Interviewer: A tryptophan on one of the target's helices marks this site. The target is a putative restriction endonuclease domain-containing protein from a Gemmatimonadota bacterium, possibly just one domain.

Its sequence: MFRGVETSPLLTAEEVERISLPGKQVELVRGRLVVREPPGTWHGAIAAKLAYYLGDFVYRDELGLVFAQDTGFKIAADPDTVRAPDVAFVARERAGLVRARGYAALAPDLLAEILSPDDAPA

The starting minibinder: MIPEKLRVVVLVIFNPNGGKAEEILESEELREEFIELVKAKDAEGLKKFFEKNTGKYEINEDSLAIKLLFRLQDKIIKVRNHILR

Backbone model:
Amino acid sequence: MFRGVETSPLLTAEEVERISLPGKQVELVRGRLVVREPPGTWHGAIAAKLAYYLGDFVYRDELGLVFAQDTGFKIAADPDTVRAPDVAFVARERAGLVRARGYAALAPDLLAEILSPDDAPA
Amino acid sequence: MIPEKLRVVVLVIFNPNGGKAEEILESEELREEFIELVKAKDAEGLKKFFEKNTGKYEINEDSLAIKLLFRLQDKIIKVRNHILR
Repeated sequence: MFRGVETSPLLTAEEVERISLPGKQVELVRGRLVVREPPGTWHGAIAAKLAYYLGDFVYRDELGLVFAQDTGFKIAADPDTVRAPDVAFVARERAGLVRARGYAALAPDLLAEILSPDDAPA
Repeated sequence: MIPEKLRVVVLVIFNPNGGKAEEILESEELREEFIELVKAKDAEGLKKFFEKNTGKYEINEDSLAIKLLFRLQDKIIKVRNHILR
């Protein structure tokens, strides 16, 4: 009997799209599910300000799209990585490639991550 | 008491090799190098940093993403000081 080959199969971006864990943030890193707690209040305030300033720069001259609120971006394949950065920007020439539903099947041109003591693994 | 340890890391990711940029985010040493280059507004240094650490892709120093990164960095300093004070 052959065992031990498939103890922890890698997930795809499509499979992760169907996962809902209320109260948690979910990402996919090299095919493996990563579950995180929502960030704290100061993290949220900074993220909102960052999105506001980036949006001011971007939308004033119609440079593309700004994303917030943990939009998933598939930035690597085989195995899949889907990150949900705090803020992201996609330039106008690629903005039309963003899917209407689910993860964005492209890497952003710029992403922002806000680091805090709460970002350390438990 | 407002945590002093909040940091903002803004990373420029060029399209085809976004996964290699992920490796930079996972390395504390590489993140700190990136942050210092951004603080210095060293576009040429950033170009070399990404070439070294992500392989074959270059970031044009006139790239829109780099211009936005530097403008955003100026605002990040103000936001951090204002919110934390």

Designer: That is the target's Trp42, which meets binder Ile2 and Ile83. Throughout, replaced residues are the binder's and the partners they touch are the target's. Every structure, gain, loss and tie here is computed rather than measured.

Interviewer: We begin with Ile2→Leu/Glu26→Lys. Ile2 rests on Trp42, and Glu26 forms a salt bridge with Arg30. Does this make the binder less effective?

Designer: Yes, less effective in the prediction, with no reliable pose. Lysine may repel Arg30, though Leu2 could also contribute. We keep the starting design.

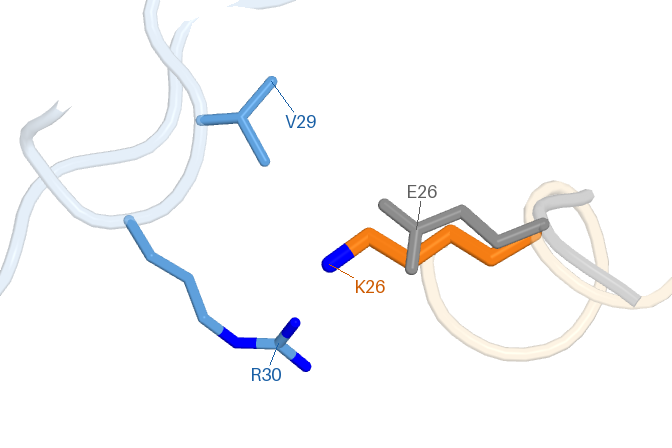
Glu26→Lys near target Val29 and Arg30, with the old side chain gray, the new one orange and target residues blue. Only one of the repeated predictions is pictured each time, with dashes for its possible hydrogen bonds; some don't hold up in repeat predictions, and the text doesn't count them.

Interviewer: Next is Val12→Ile/Ile13→Thr/Val79→Met. Val12 and Ile13 graze the region around Asp109, while Val79 meets Lys49 and Tyr53. Is this version better?

Designer: Yes, it's predicted to be better and becomes the running best. Thr13 hydrogen-bonds to the Pro108 backbone and contacts Leu111, Met79 reaches Ile46, Lys49 and Leu50, and Ile12 stays peripheral. The credit can't be divided.

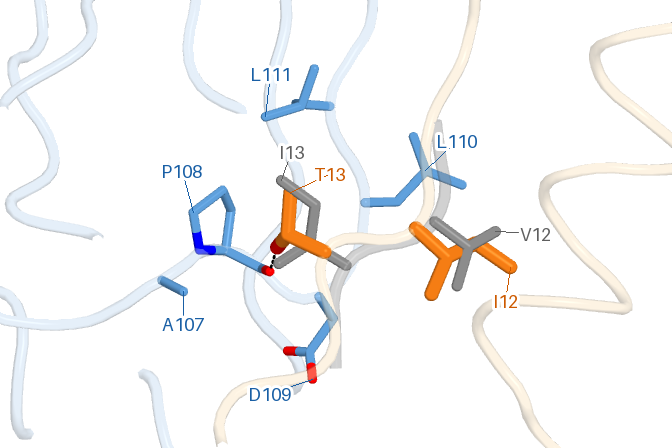
Ile13→Thr and Val12→Ile beside target Pro108, Asp109 and Leu111.

Interviewer: Thr13→Leu/Leu64→Trp changes that threonine and a helix leucine lying against Leu63 and Phe89. The effect?

Designer: Negative, strongly so in the prediction. No convincing pose emerges, perhaps because either larger side chain crowds its site.

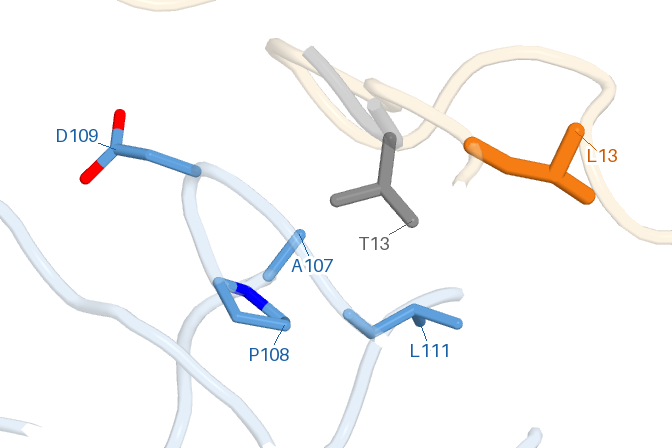
Thr13→Leu, overlaid on the earlier design's pose, near target Pro108 and Asp109.

Interviewer: In Glu22→Leu/Leu69→Lys/His82→Gly, Glu22 pairs with Arg83, Leu69 brushes Leu110, and His82 has no regular partner. Is the binder less effective?

Designer: Yes, far less, as modelled, and its placement is uncertain. A lost salt bridge, a charge near Leu110 or a looser backbone could each matter.

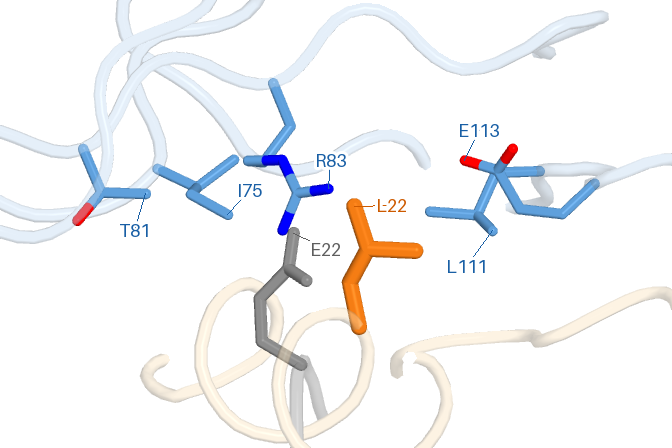
Glu22→Leu near target Ile75, Arg83 and Leu111.

Interviewer: Lys75 lies against Tyr53 and Phe57. Does Lys75→Phe beat the running best?

Designer: No, they're predicted to be on par, so lysine stays. The ring contacts Lys49, Leu50 and Tyr53, apparently trading one patch for another.

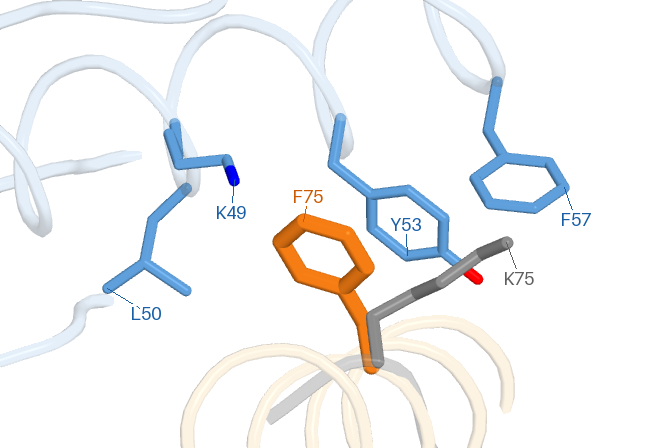
Lys75→Phe among target Lys49, Leu50, Tyr53 and Phe57.

Interviewer: Asn15 touches Arg94, and Glu22 has its Arg83 salt bridge. What's the effect of Asn15→Glu/Glu22→Phe?

Designer: Positive, computationally, and both carry forward. Glu15 forms a salt bridge with Arg94 and a hydrogen bond to the Ala107 backbone. Phe22 covers Ile75, Arg83 and Leu111. Charge pairing, nonpolar burial or both may outweigh the lost bridge and the contacts that Ile2 and Met79 give up.

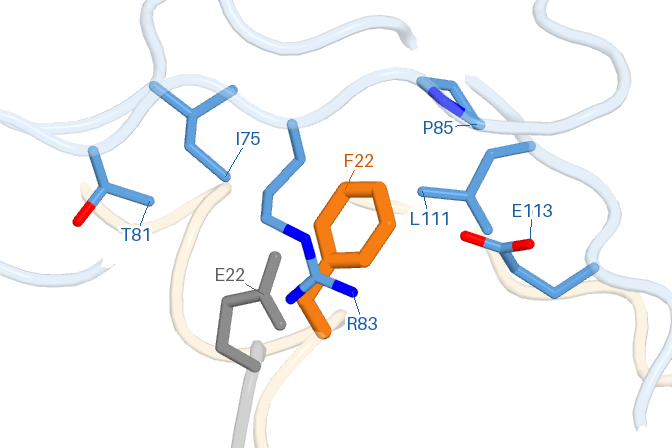
Glu22→Phe beside target Ile75, Arg83 and Leu111.

Interviewer: Take Val10→Phe/Leu25→Asn/Glu26→Asp. The old residues touch Leu110, Glu113 and Pro121, respectively. Less effective?

Designer: Yes, that's the prediction. Asp26 pairs with Arg83, but Phe10 and Asn25 only skim the target, and Glu15 loses its backbone hydrogen bond. Poorer packing may outweigh the new charge pair.

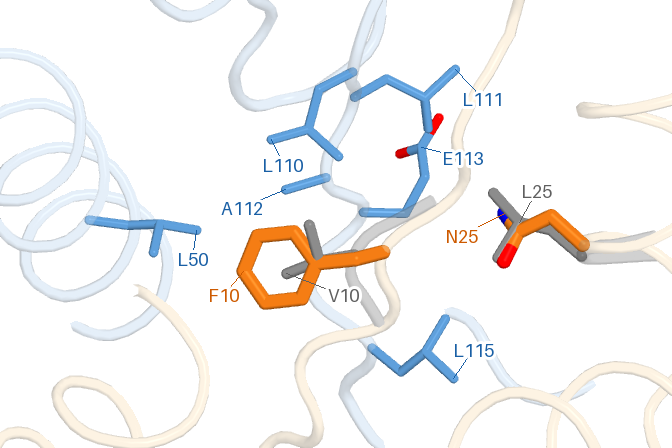
Val10→Phe and Leu25→Asn near target Leu110, Ala112 and Glu113.

Interviewer: Arg71, in the fourth helix, leans on Phe57. Is the Arg71→Pro version better?

Designer: No, it's expected to be poorer. Proline still touches Phe57, but it lacks a backbone amide hydrogen and probably strains the helix.

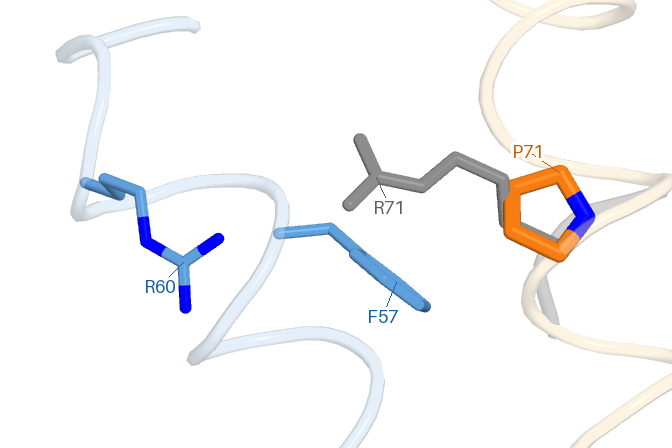
Arg71→Pro near target Phe57 and Arg60.

Interviewer: Thr13 hydrogen-bonds to the backbones of Pro108 and Asp109. The effect of Thr13→Ala?

Designer: Neutral, as computed, and threonine stays. The Pro108 bond goes while the backbone pairing with Asp109 persists, suggesting the hydroxyl is dispensable.

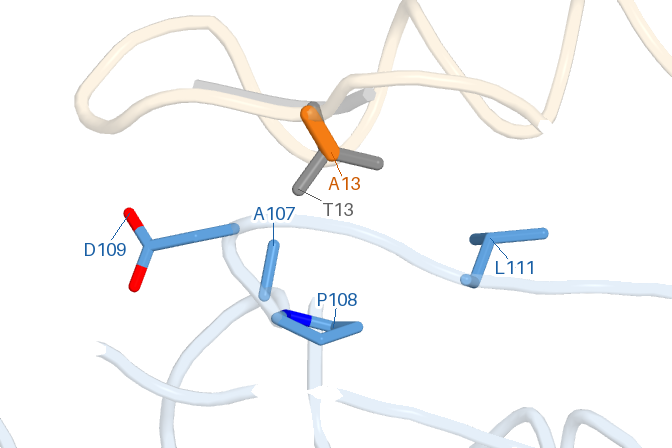
Thr13→Ala beside target Pro108 and Asp109.

Interviewer: Val9→Ala/Thr13→Ile alters that same threonine and a strand valine that contacts Leu115 and pairs backbones with Glu113. Does binding suffer?

Designer: Yes, in the prediction. Both positions lose their hydrogen bonds, and Glu15 loses its salt bridge. Alanine favors strands less than valine, and isoleucine may be too bulky here, so either could loosen the pairing.

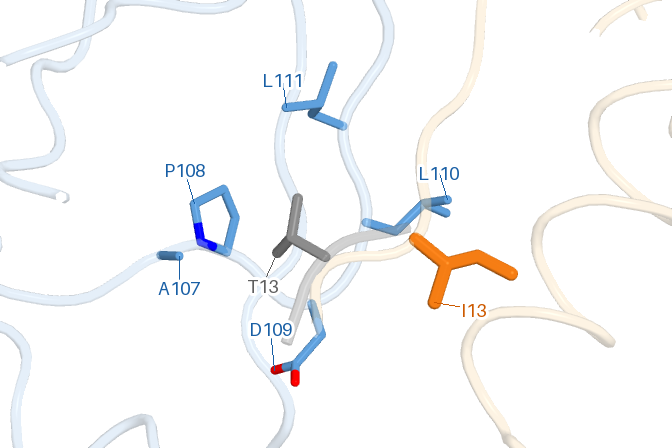
Thr13→Ile near target Pro108, Asp109 and Leu110.

Interviewer: Leu64 sits against Leu63 and Phe89. Is Leu64→Phe an improvement on the running best?

Designer: No, it's predicted to be far poorer, without a dependable pose. Together with the tryptophan variant, this suggests there is no room for an aromatic ring.

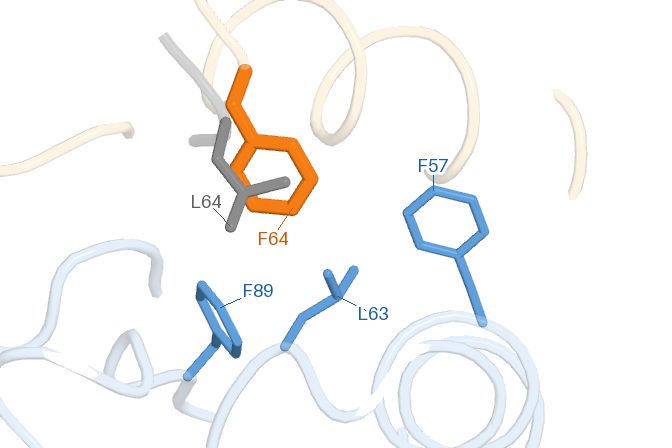
Leu64→Phe near target Phe57, Leu63 and Phe89.

Interviewer: Met79 contacts Lys49 and Leu50. What's the effect of Met79→Gln?

Designer: Negative, as modelled. Glutamine keeps Lys49 and hydrogen-bonds to Tyr53 but leaves Leu50. The polar bond probably doesn't repay the lost nonpolar contact.

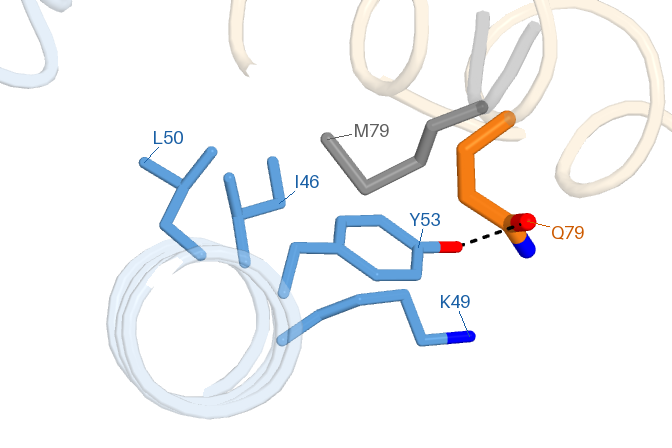
Met79→Gln among target Lys49, Leu50 and Tyr53.

Interviewer: Lys5 touches Pro117, and Thr13 bonds to Pro108 and Asp109. Does Lys5→Gln/Thr13→Ser make the binder less effective?

Designer: No, it's expected to be about equally effective, so neither is adopted. Those contacts all persist, consistent with position 13 accepting small residues.

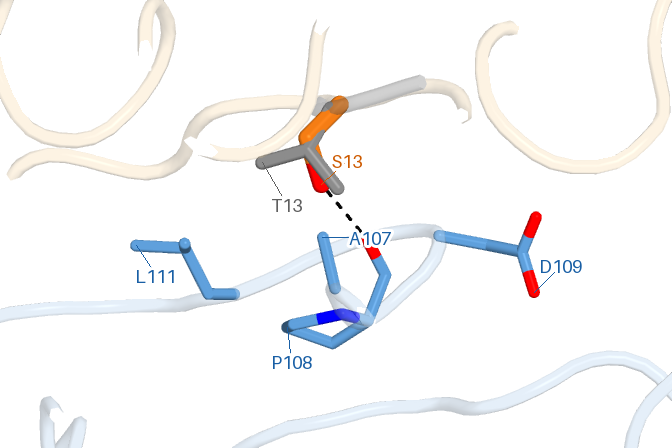
Thr13→Ser beside target Pro108 and Asp109.

Interviewer: Val8 meets Leu50, and Phe22 covers Ile75, Arg83 and Leu111. Is the Val8→Met/Phe22→Lys version better?

Designer: No, poorer by prediction. Met8 leaves Leu50, Lys22 retains only Ile75, and Thr13 loses its Asp109 pairing, despite some contacts gained elsewhere. Lysine beside Arg83 may be unfavorable, but either replacement could be responsible.

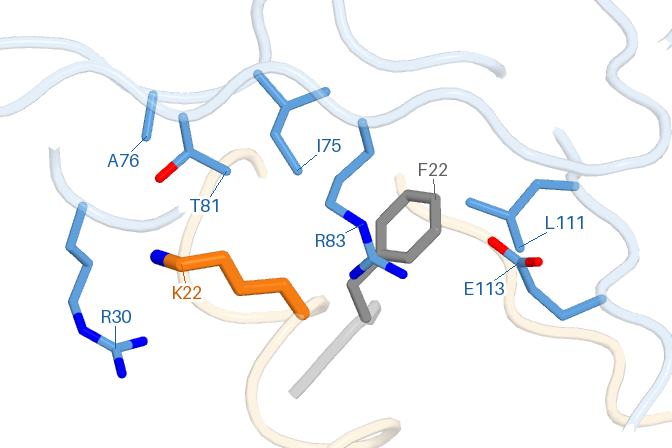
Phe22→Lys near target Ile75, Arg83 and Leu111.

Interviewer: Val10, on the strand, contacts Leu110. The effect of Val10→Ala?

Designer: Positive, in the prediction, making it the running best. Alanine itself hardly touches the target, but Ile2 regains Trp42, Met79 regains Ile46 and Leu69 reaches Leu110, though Leu68 loses Val58. Less bulk may let the neighbors settle, which also fits the poorer phenylalanine variant.

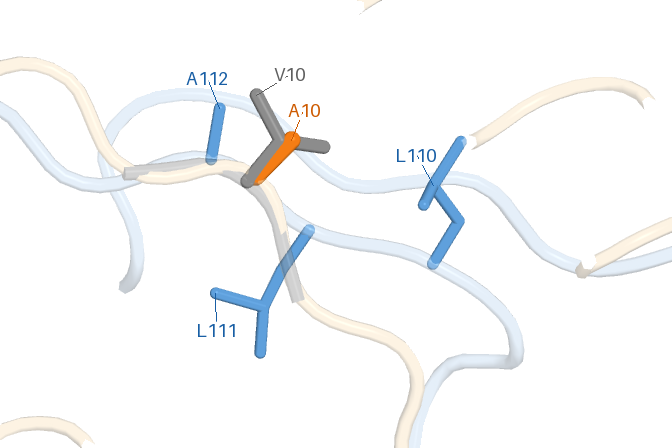
Val10→Ala near target Leu110, Leu111 and Ala112.

Interviewer: Phe14, in a loop, only brushes Ala107 and Pro108. Does Phe14→Ser weaken binding?

Designer: Yes, it's predicted to. Serine still grazes Ala107, and the contacts don't explain the loss. The ring may support the binder's own fold.

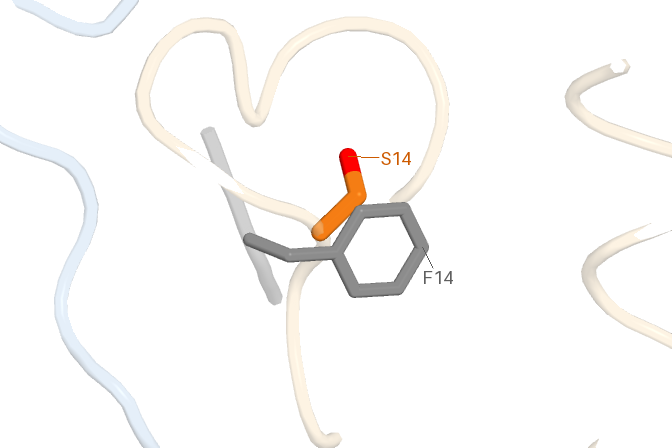
Phe14→Ser, with no target residue close enough to be drawn.

Interviewer: Leu68 rests on Phe57 and Phe89. Does Leu68→Met give a better binder?

Designer: No, a much poorer one, as computed. Methionine contacts Leu54, Phe89 and Leu110 but leaves Phe57, while Thr13, Leu25 and Lys75 each lose packing. Leucine's branched shape may seat the helix better.

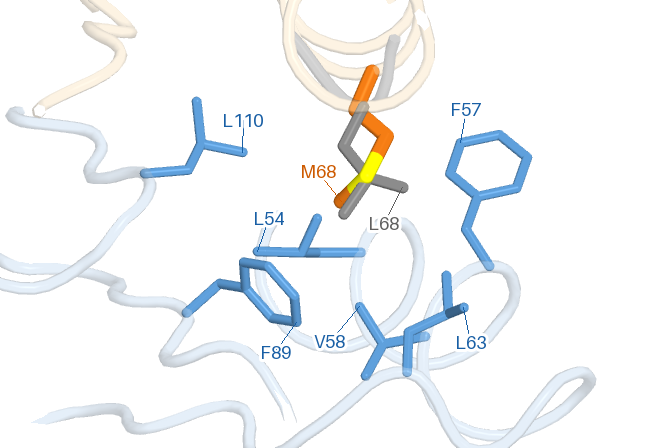
Leu68→Met among target Leu54, Phe57, Phe89 and Leu110.

Interviewer: Which design is best overall?

Designer: The one carrying Val10→Ala/Val12→Ile/Ile13→Thr/Asn15→Glu/Glu22→Phe/Val79→Met. It is predicted to bind far better than the start, with a confidently modelled interface.

Its sequence: MIPEKLRVVALITFEPNGGKAFEILESEELREEFIELVKAKDAEGLKKFFEKNTGKYEINEDSLAIKLLFRLQDKIIKMRNHILR

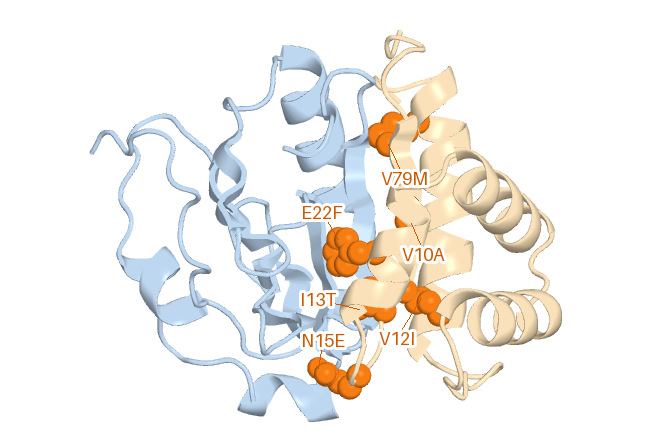
The final complex, with the target pale blue, the binder pale orange and side chains that differ from the start as orange spheres.

Interviewer: What does this target want from a binder?

Designer: The predictions favor a strand pairing with the target's backbone from Asp109 to Leu115, through binder positions 7, 9, 11 and 13, with small side chains at 10 and 13. Beside it, they favor an unbroken helix with Leu64 and Leu68 against target Phe89 and nonpolar Met79 against Leu50, while binder Ile2 and Ile83 cover Trp42. Glu15 facing target Arg94 and Phe22 over Ile75, Arg83 and Leu111 are favored as a pair, and Phe14 is worth keeping. They disfavor aromatic rings at 64, methionine at 68, proline at 71 and glutamine at 79, and, less certainly, lysine at 22 or 26, facing the target's arginines.